# Nanobody mutations against a DUF2442 domain-containing protein from Hyphomicrobiales

Target: MKRPLHILTAEAVIPGVLKVVWSDGYEGIVDIRGLMKAGPVFKPLQDADYFRSVKVDAFGHSIYWGEEYAEDVDFGCDRLREMAEDQAALLAKAS

Starting nanobody, numbered sequentially: EVQLVESGGGTVQPGGSLRLSCEVSGTIGIFISAGWDRQAPGKQRELVATIDPKDKTDYADSVKGRFAISRDKDKNTVYLEMNNLKPEDTAVYYCDVINYNPDTYQASQSWGQGTQVTVSS

The predicted pose of the binder on its target:
Amino acid sequence: MKRPLHILTAEAVIPGVLKVVWSDGYEGIVDIRGLMKAGPVFKPLQDADYFRSVKVDAFGHSIYWGEEYAEDVDFGCDRLREMAEDQAALLAKAS
Amino acid sequence: EVQLVESGGGTVQPGGSLRLSCEVSGTIGIFISAGWDRQAPGKQRELVATIDPKDKTDYADSVKGRFAISRDKDKNTVYLEMNNLKPEDTAVYYCDVINYNPDTYQASQSWGQGTQVTVSS
């Protein structure tokens, strides 16, 4: 049996980089600086204070900036986990 | 921040029943999920039951039809009714709760210290 995965916390480490904790105890780093350069929807996140205001939705399904249920920028729980694991795997290869 | 206290464990014969309680106190935000885990000696901790805010429940295959998770919102308490207990159910049972703090926009998961359940002939 596996509990459905929830995001517990998301905190800015530096502008464009998050530390995320999931309900299964995994802690991972998610770097979105590449996305912030690539798309106009991500431009507001270049403001460090705005980036730091990241929120977890009340059901742990996503993180978002701005108003809850507004169509600003968000990332789903499973996508964040995939990004964290992919980026961790890349760092392990860089030995 | 919440505190969890489990109770209701003990020793019972095979086929017997127990009801575990998990009383939640402290700064309780928005309820997201509760569950019961168990750990037998020398085994890994395993999740056996969960309940969500709409009272949807889920169970490990090994306990389906025998265990029932529930909650009482007024008492801030989560229960595990365990029926037709078997020796393989012997373990320390831990309650866990996920709460969301609407002031910080973050959630937290908390565990109790556990309660022993022993099923022996």

All structures and binding effects here are computed, not measured.

## Y to L at position 105

Q: Would Y to L at position 105 make a stronger or weaker candidate than the starting nanobody, our working design?

A: Weaker, by prediction. In CDR3, Y105 rests against target K55 and forms a backbone-to-backbone hydrogen bond with target V56. The mutant has no reliable pose. Leucine keeps the backbone groups, so the aromatic side chain probably matters.

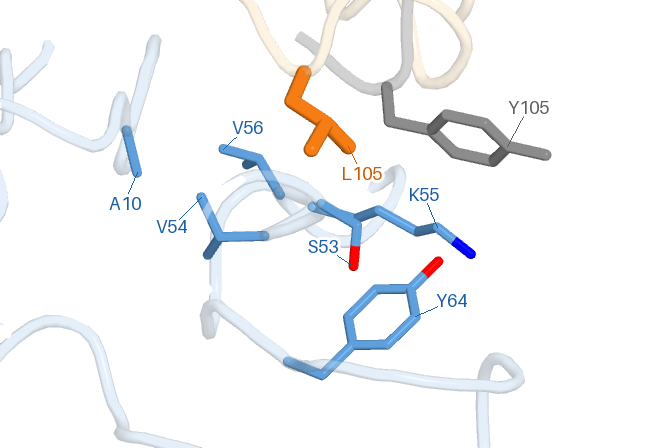
Y to L at position 105 near target K55 and V56, overlaid on the earlier pose (old side chain gray, new orange, target blue). In every panel, a dashed line is a polar contact in that particular model; the discussion ignores those that don't recur across predictions.

## I to L at position 32

Q: Does I to L at position 32 give a stronger or weaker binder?

A: Predicted weaker. I32 in CDR1 only grazes target H6, A58 and F59, yet its isomer leaves the docking uncertain. Isoleucine's branching may suit this spot.

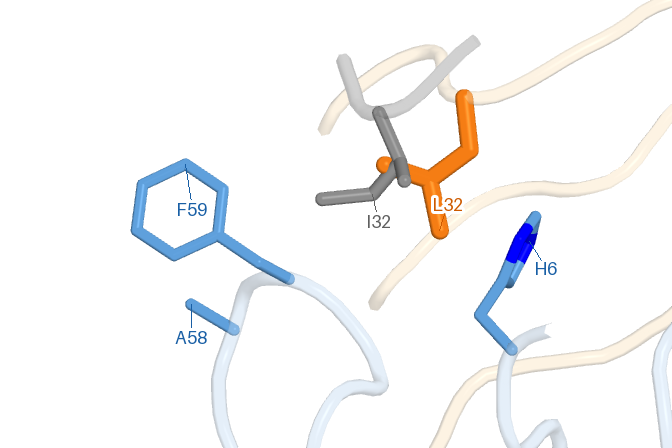
I to L at position 32, with target H6, A58 and F59.

## Y to L at position 59, Y to M at position 100

Q: Should I prioritize this double mutant?

A: No; predicted binding falls. Y59 in CDR2 brushes target M1. Y100 in CDR3 lies against target V56, D57 and A58 and hydrogen-bonds to the V56 backbone. No dependable pose emerges, and this mutant cannot apportion the blame.

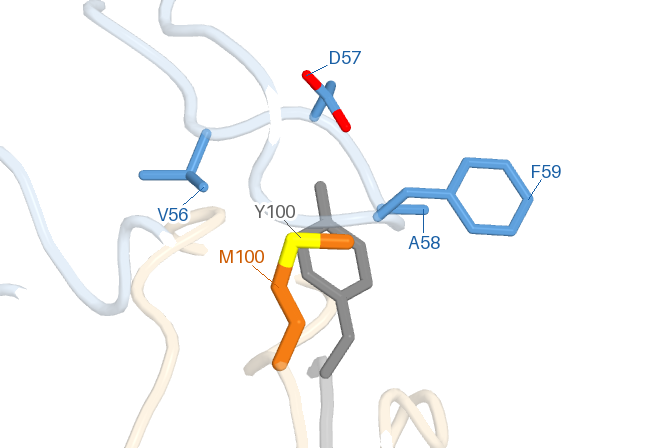
Y to M at position 100 near target V56 to F59, overlaid on the earlier pose.

## A to I at position 34

Q: Plainly, does A to I at position 34 help or harm binding?

A: It is predicted to harm. A34 in CDR1 has only marginal contact with target R3, and the mutant cannot be placed reliably. The added bulk may crowd neighboring nanobody residues.

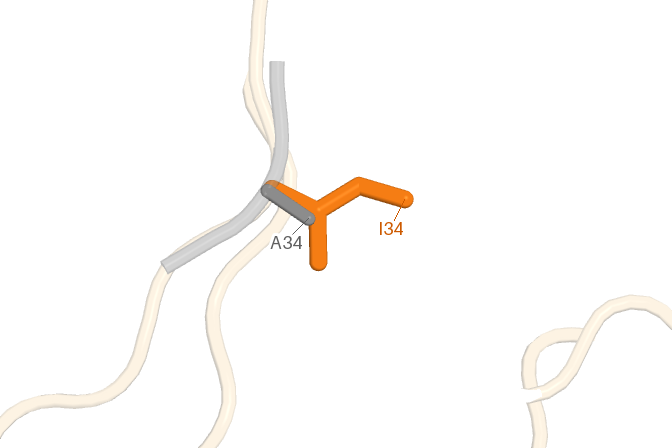
A to I at position 34, overlaid on the earlier pose, with no target residue close enough to draw.

## Y to M at position 100

Q: Does Y to M at position 100 alone push affinity up or down?

A: Down, as modelled, with no settled pose. Methionine lacks both tyrosine's ring and its hydroxyl, the likely donor to the target V56 backbone.

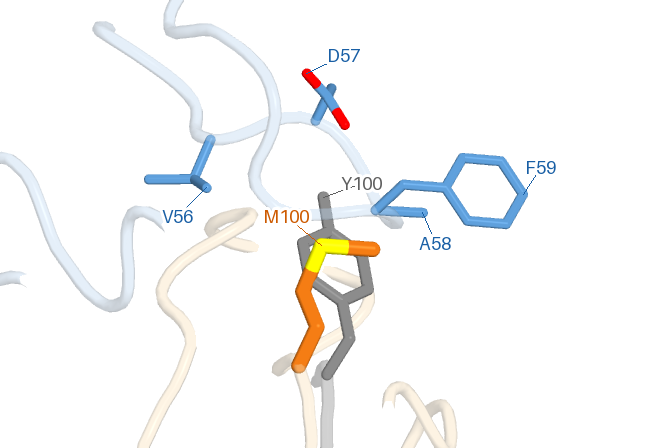
Y to M at position 100 beside target V56 to F59, overlaid on the earlier pose.

## S to Q at position 33, Y to K at position 100

Q: Would this pair make a stronger or weaker candidate?

A: Weaker, the prediction suggests, and its placement is unclear. S33 in CDR1 skims target R3. Lysine could in principle pair with target D57, but may imitate Y100's rigid ring and hydroxyl poorly. Neither mutation is isolated.

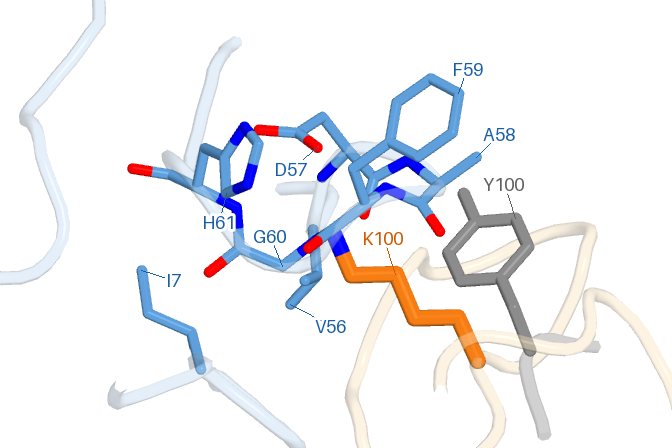
Y to K at position 100 near target V56 to H61, overlaid on the earlier pose.

## Y to F at position 100, Q to V at position 106

Q: Is this mutant stronger or weaker than the working design?

A: Computed to be weaker, without a trustworthy pose. Q106 in CDR3 leans on target T9 and hydrogen-bonds to the target A10 backbone. Both mutations remove hydrogen-bonding groups, so either could be responsible.

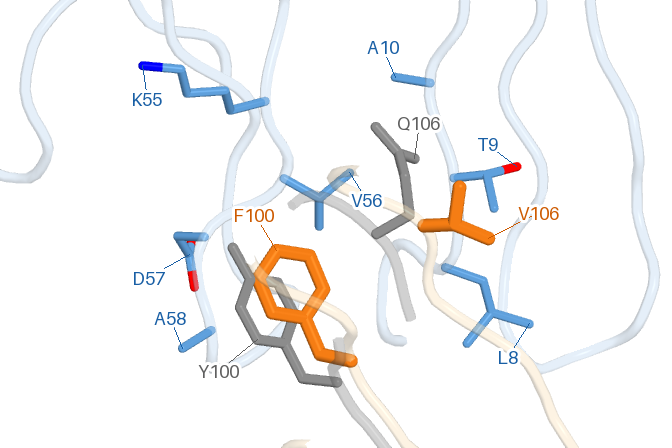
Y to F at position 100 and Q to V at position 106 near target T9, A10 and V56, overlaid on the earlier pose.

## A to W at position 107

Q: Does A to W at position 107 deserve priority?

A: No; expected binding drops. A107 in CDR3 sits against target L8, and their backbones hydrogen-bond. The mutant's docking is doubtful, perhaps because tryptophan is too bulky for so close an approach.

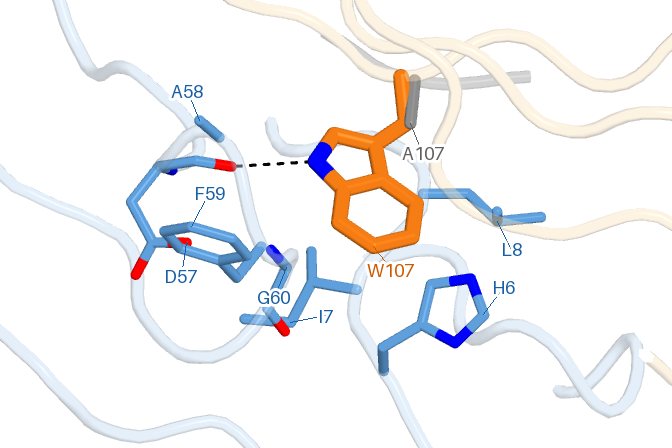
A to W at position 107, with target H6 to L8 and D57 to G60.

## Y to F at position 100

Q: Tell me whether Y to F at position 100 alone helps or harms.

A: It harms predicted binding and leaves no reliable pose. Only the hydroxyl is removed, which suggests that Y100's hydrogen bond to the target V56 backbone matters beyond the ring's packing.

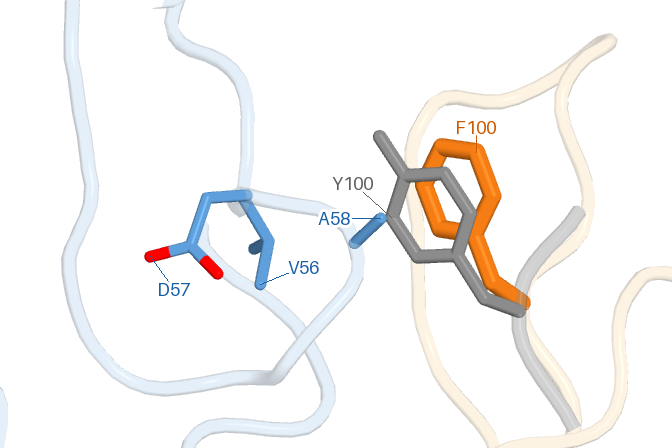
Y to F at position 100 near target V56, D57 and A58, overlaid on the earlier pose.

## I to D at position 32, S to K at position 33

Q: In your opinion, does this pair move affinity up or down?

A: Down, by prediction, with the pose unresolved. Aspartate puts a charge where I32 brushes nonpolar target A58 and F59, while lysine brings positive charge near target R3. Either might be unfavorable.

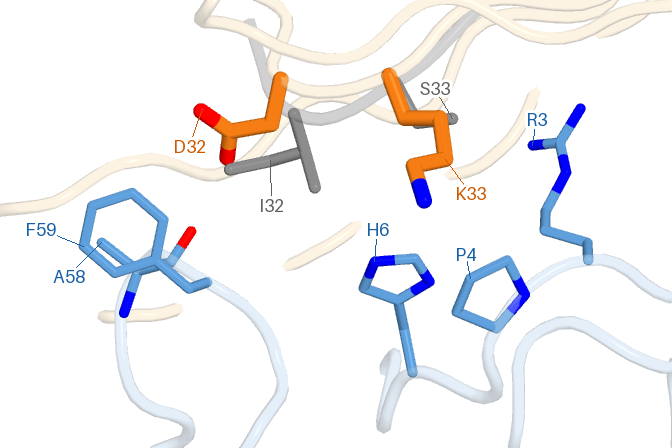
I to D at position 32 and S to K at position 33 near target R3, H6 and F59, overlaid on the earlier pose.

## Y to F at position 100, Q to F at position 109

Q: Would these mutations make a stronger or weaker candidate?

A: Weaker, as computed, and again not reliably docked. Q109 in CDR3 grazes target R3, L8 and S23. The mutation at position 100 is unfavorable alone, so we learn little about position 109.

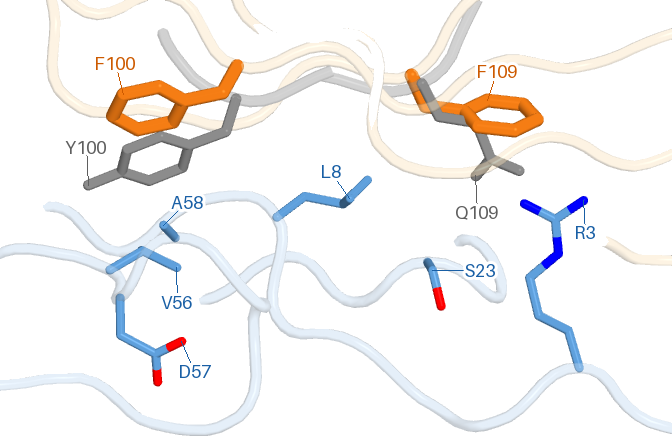
Y to F at position 100 and Q to F at position 109 near target L8, S23 and V56, overlaid on the earlier pose.

## I to D at position 30

Q: Does I to D at position 30 give a stronger or weaker binder?

A: Far stronger, by prediction, and this becomes the working design. Neither residue at this CDR1 position touches the target consistently. Elsewhere, nanobody D37 gains a salt bridge with target R3, and nanobody P53 settles against target F59. The effect appears indirect, perhaps through CDR1's shape.

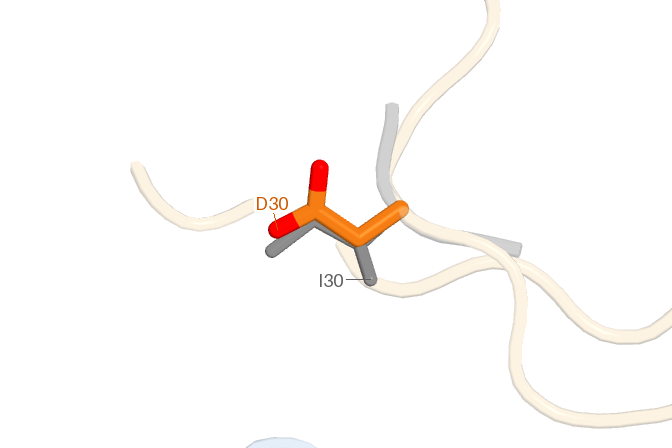
I to D at position 30, with no target residue close enough to draw.

## Q to L at position 106

Q: Should I prioritize Q to L at position 106?

A: No; predicted binding falls sharply, and no credible pose remains. Leucine, like valine earlier, lacks the amide that bonds to the target A10 backbone. Nonpolar contact with target T9 is apparently no substitute.

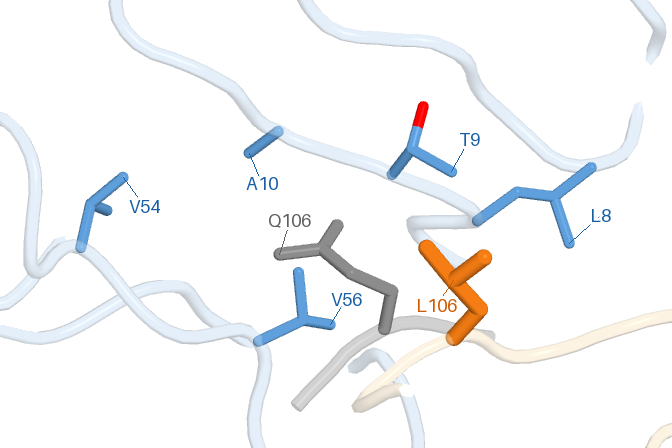
Q to L at position 106, with target L8, T9 and A10.

## S to F at position 108

Q: Does S to F at position 108 help or harm?

A: It helps predicted binding and joins the working design. Neither serine nor phenylalanine at this CDR3 position keeps in contact with the target, so the contacts do not explain the gain.

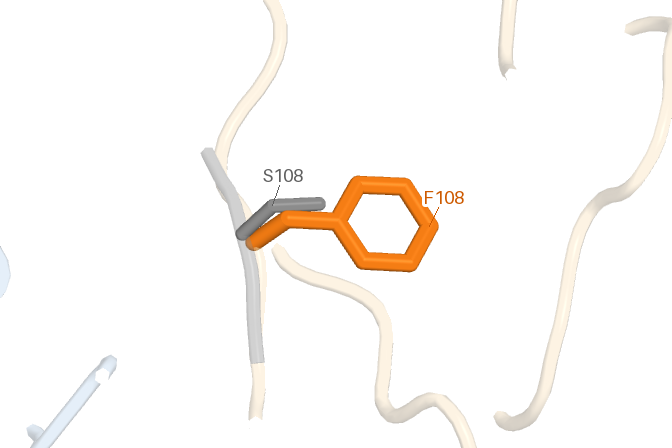
S to F at position 108, with no target residue close enough to draw.

## D to E at position 58

Q: Does D to E at position 58 push affinity up or down?

A: Neither; predicted binding is about the same, and the working design keeps D58. This CDR2 residue rests on target M1, whereas the longer glutamate only brushes it. The snugness of that contact seems to matter little.

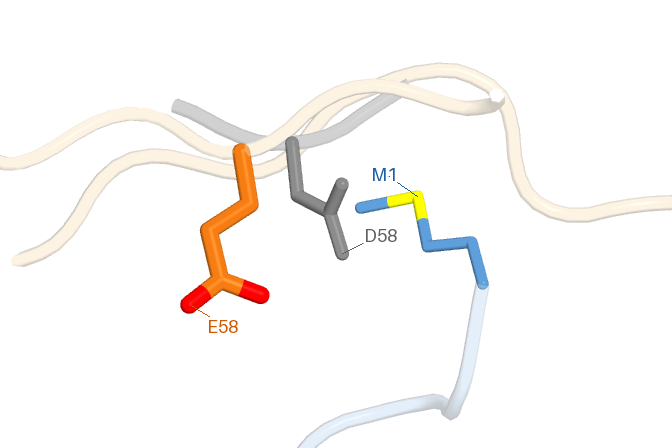
D to E at position 58, with target M1.

## S to W at position 33, P to S at position 53

Q: Would this pair make a stronger or weaker candidate?

A: Stronger, in the prediction, and both mutations are kept. S33 now only skims target H6, whereas tryptophan's broad ring lies against target P4 and H6. In CDR2, serine loosens proline's contact with target F59. Nanobody Q109 also gains packing against target S23 and a hydrogen bond to its backbone. Neither mutation is tested alone, so the credit belongs to the pair.

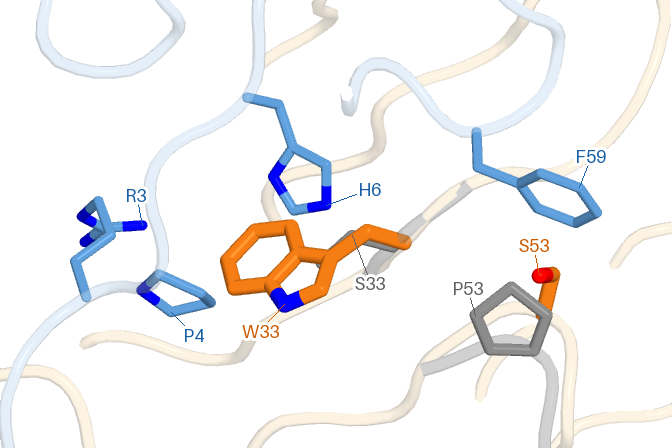
S to W at position 33 and P to S at position 53, with target R3, P4, H6 and F59.

## What the predictions favor

The best design carries D30, W33, S53 and F108. It has a confidently modelled interface and is predicted to bind far better than the start.

Final nanobody: EVQLVESGGGTVQPGGSLRLSCEVSGTIGDFIWAGWDRQAPGKQRELVATIDSKDKTDYADSVKGRFAISRDKDKNTVYLEMNNLKPEDTAVYYCDVINYNPDTYQAFQSWGQGTQVTVSS

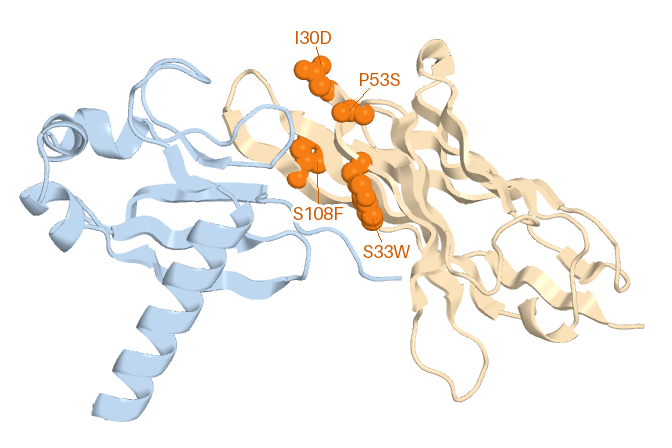
The final complex, target pale blue and nanobody pale orange, with mutated side chains as orange spheres.

The predictions favor a CDR3 that hydrogen-bonds to the target's backbone: tyrosine at 100 for target V56, and glutamines at 106 and 109 for target A10 and S23. Aromatic Y105 and small A107 add backbone pairing with target V56 and L8.

Near the target's N-terminus, acidic nanobody D37 and D96 pair with R3, while nanobody L47, D58 and A60 cradle M1. Nonpolar I32, W33 and I98 of the nanobody cover target P4, H6, L8, A58 and F59, with W33 supported only alongside S53. Away from the contacts, aspartate at 30 and phenylalanine at 108 are favored.

Avoid removing the hydrogen-bonding groups at nanobody positions 100 and 106, adding bulk at 34 or 107, or substituting leucine at 32 or 105.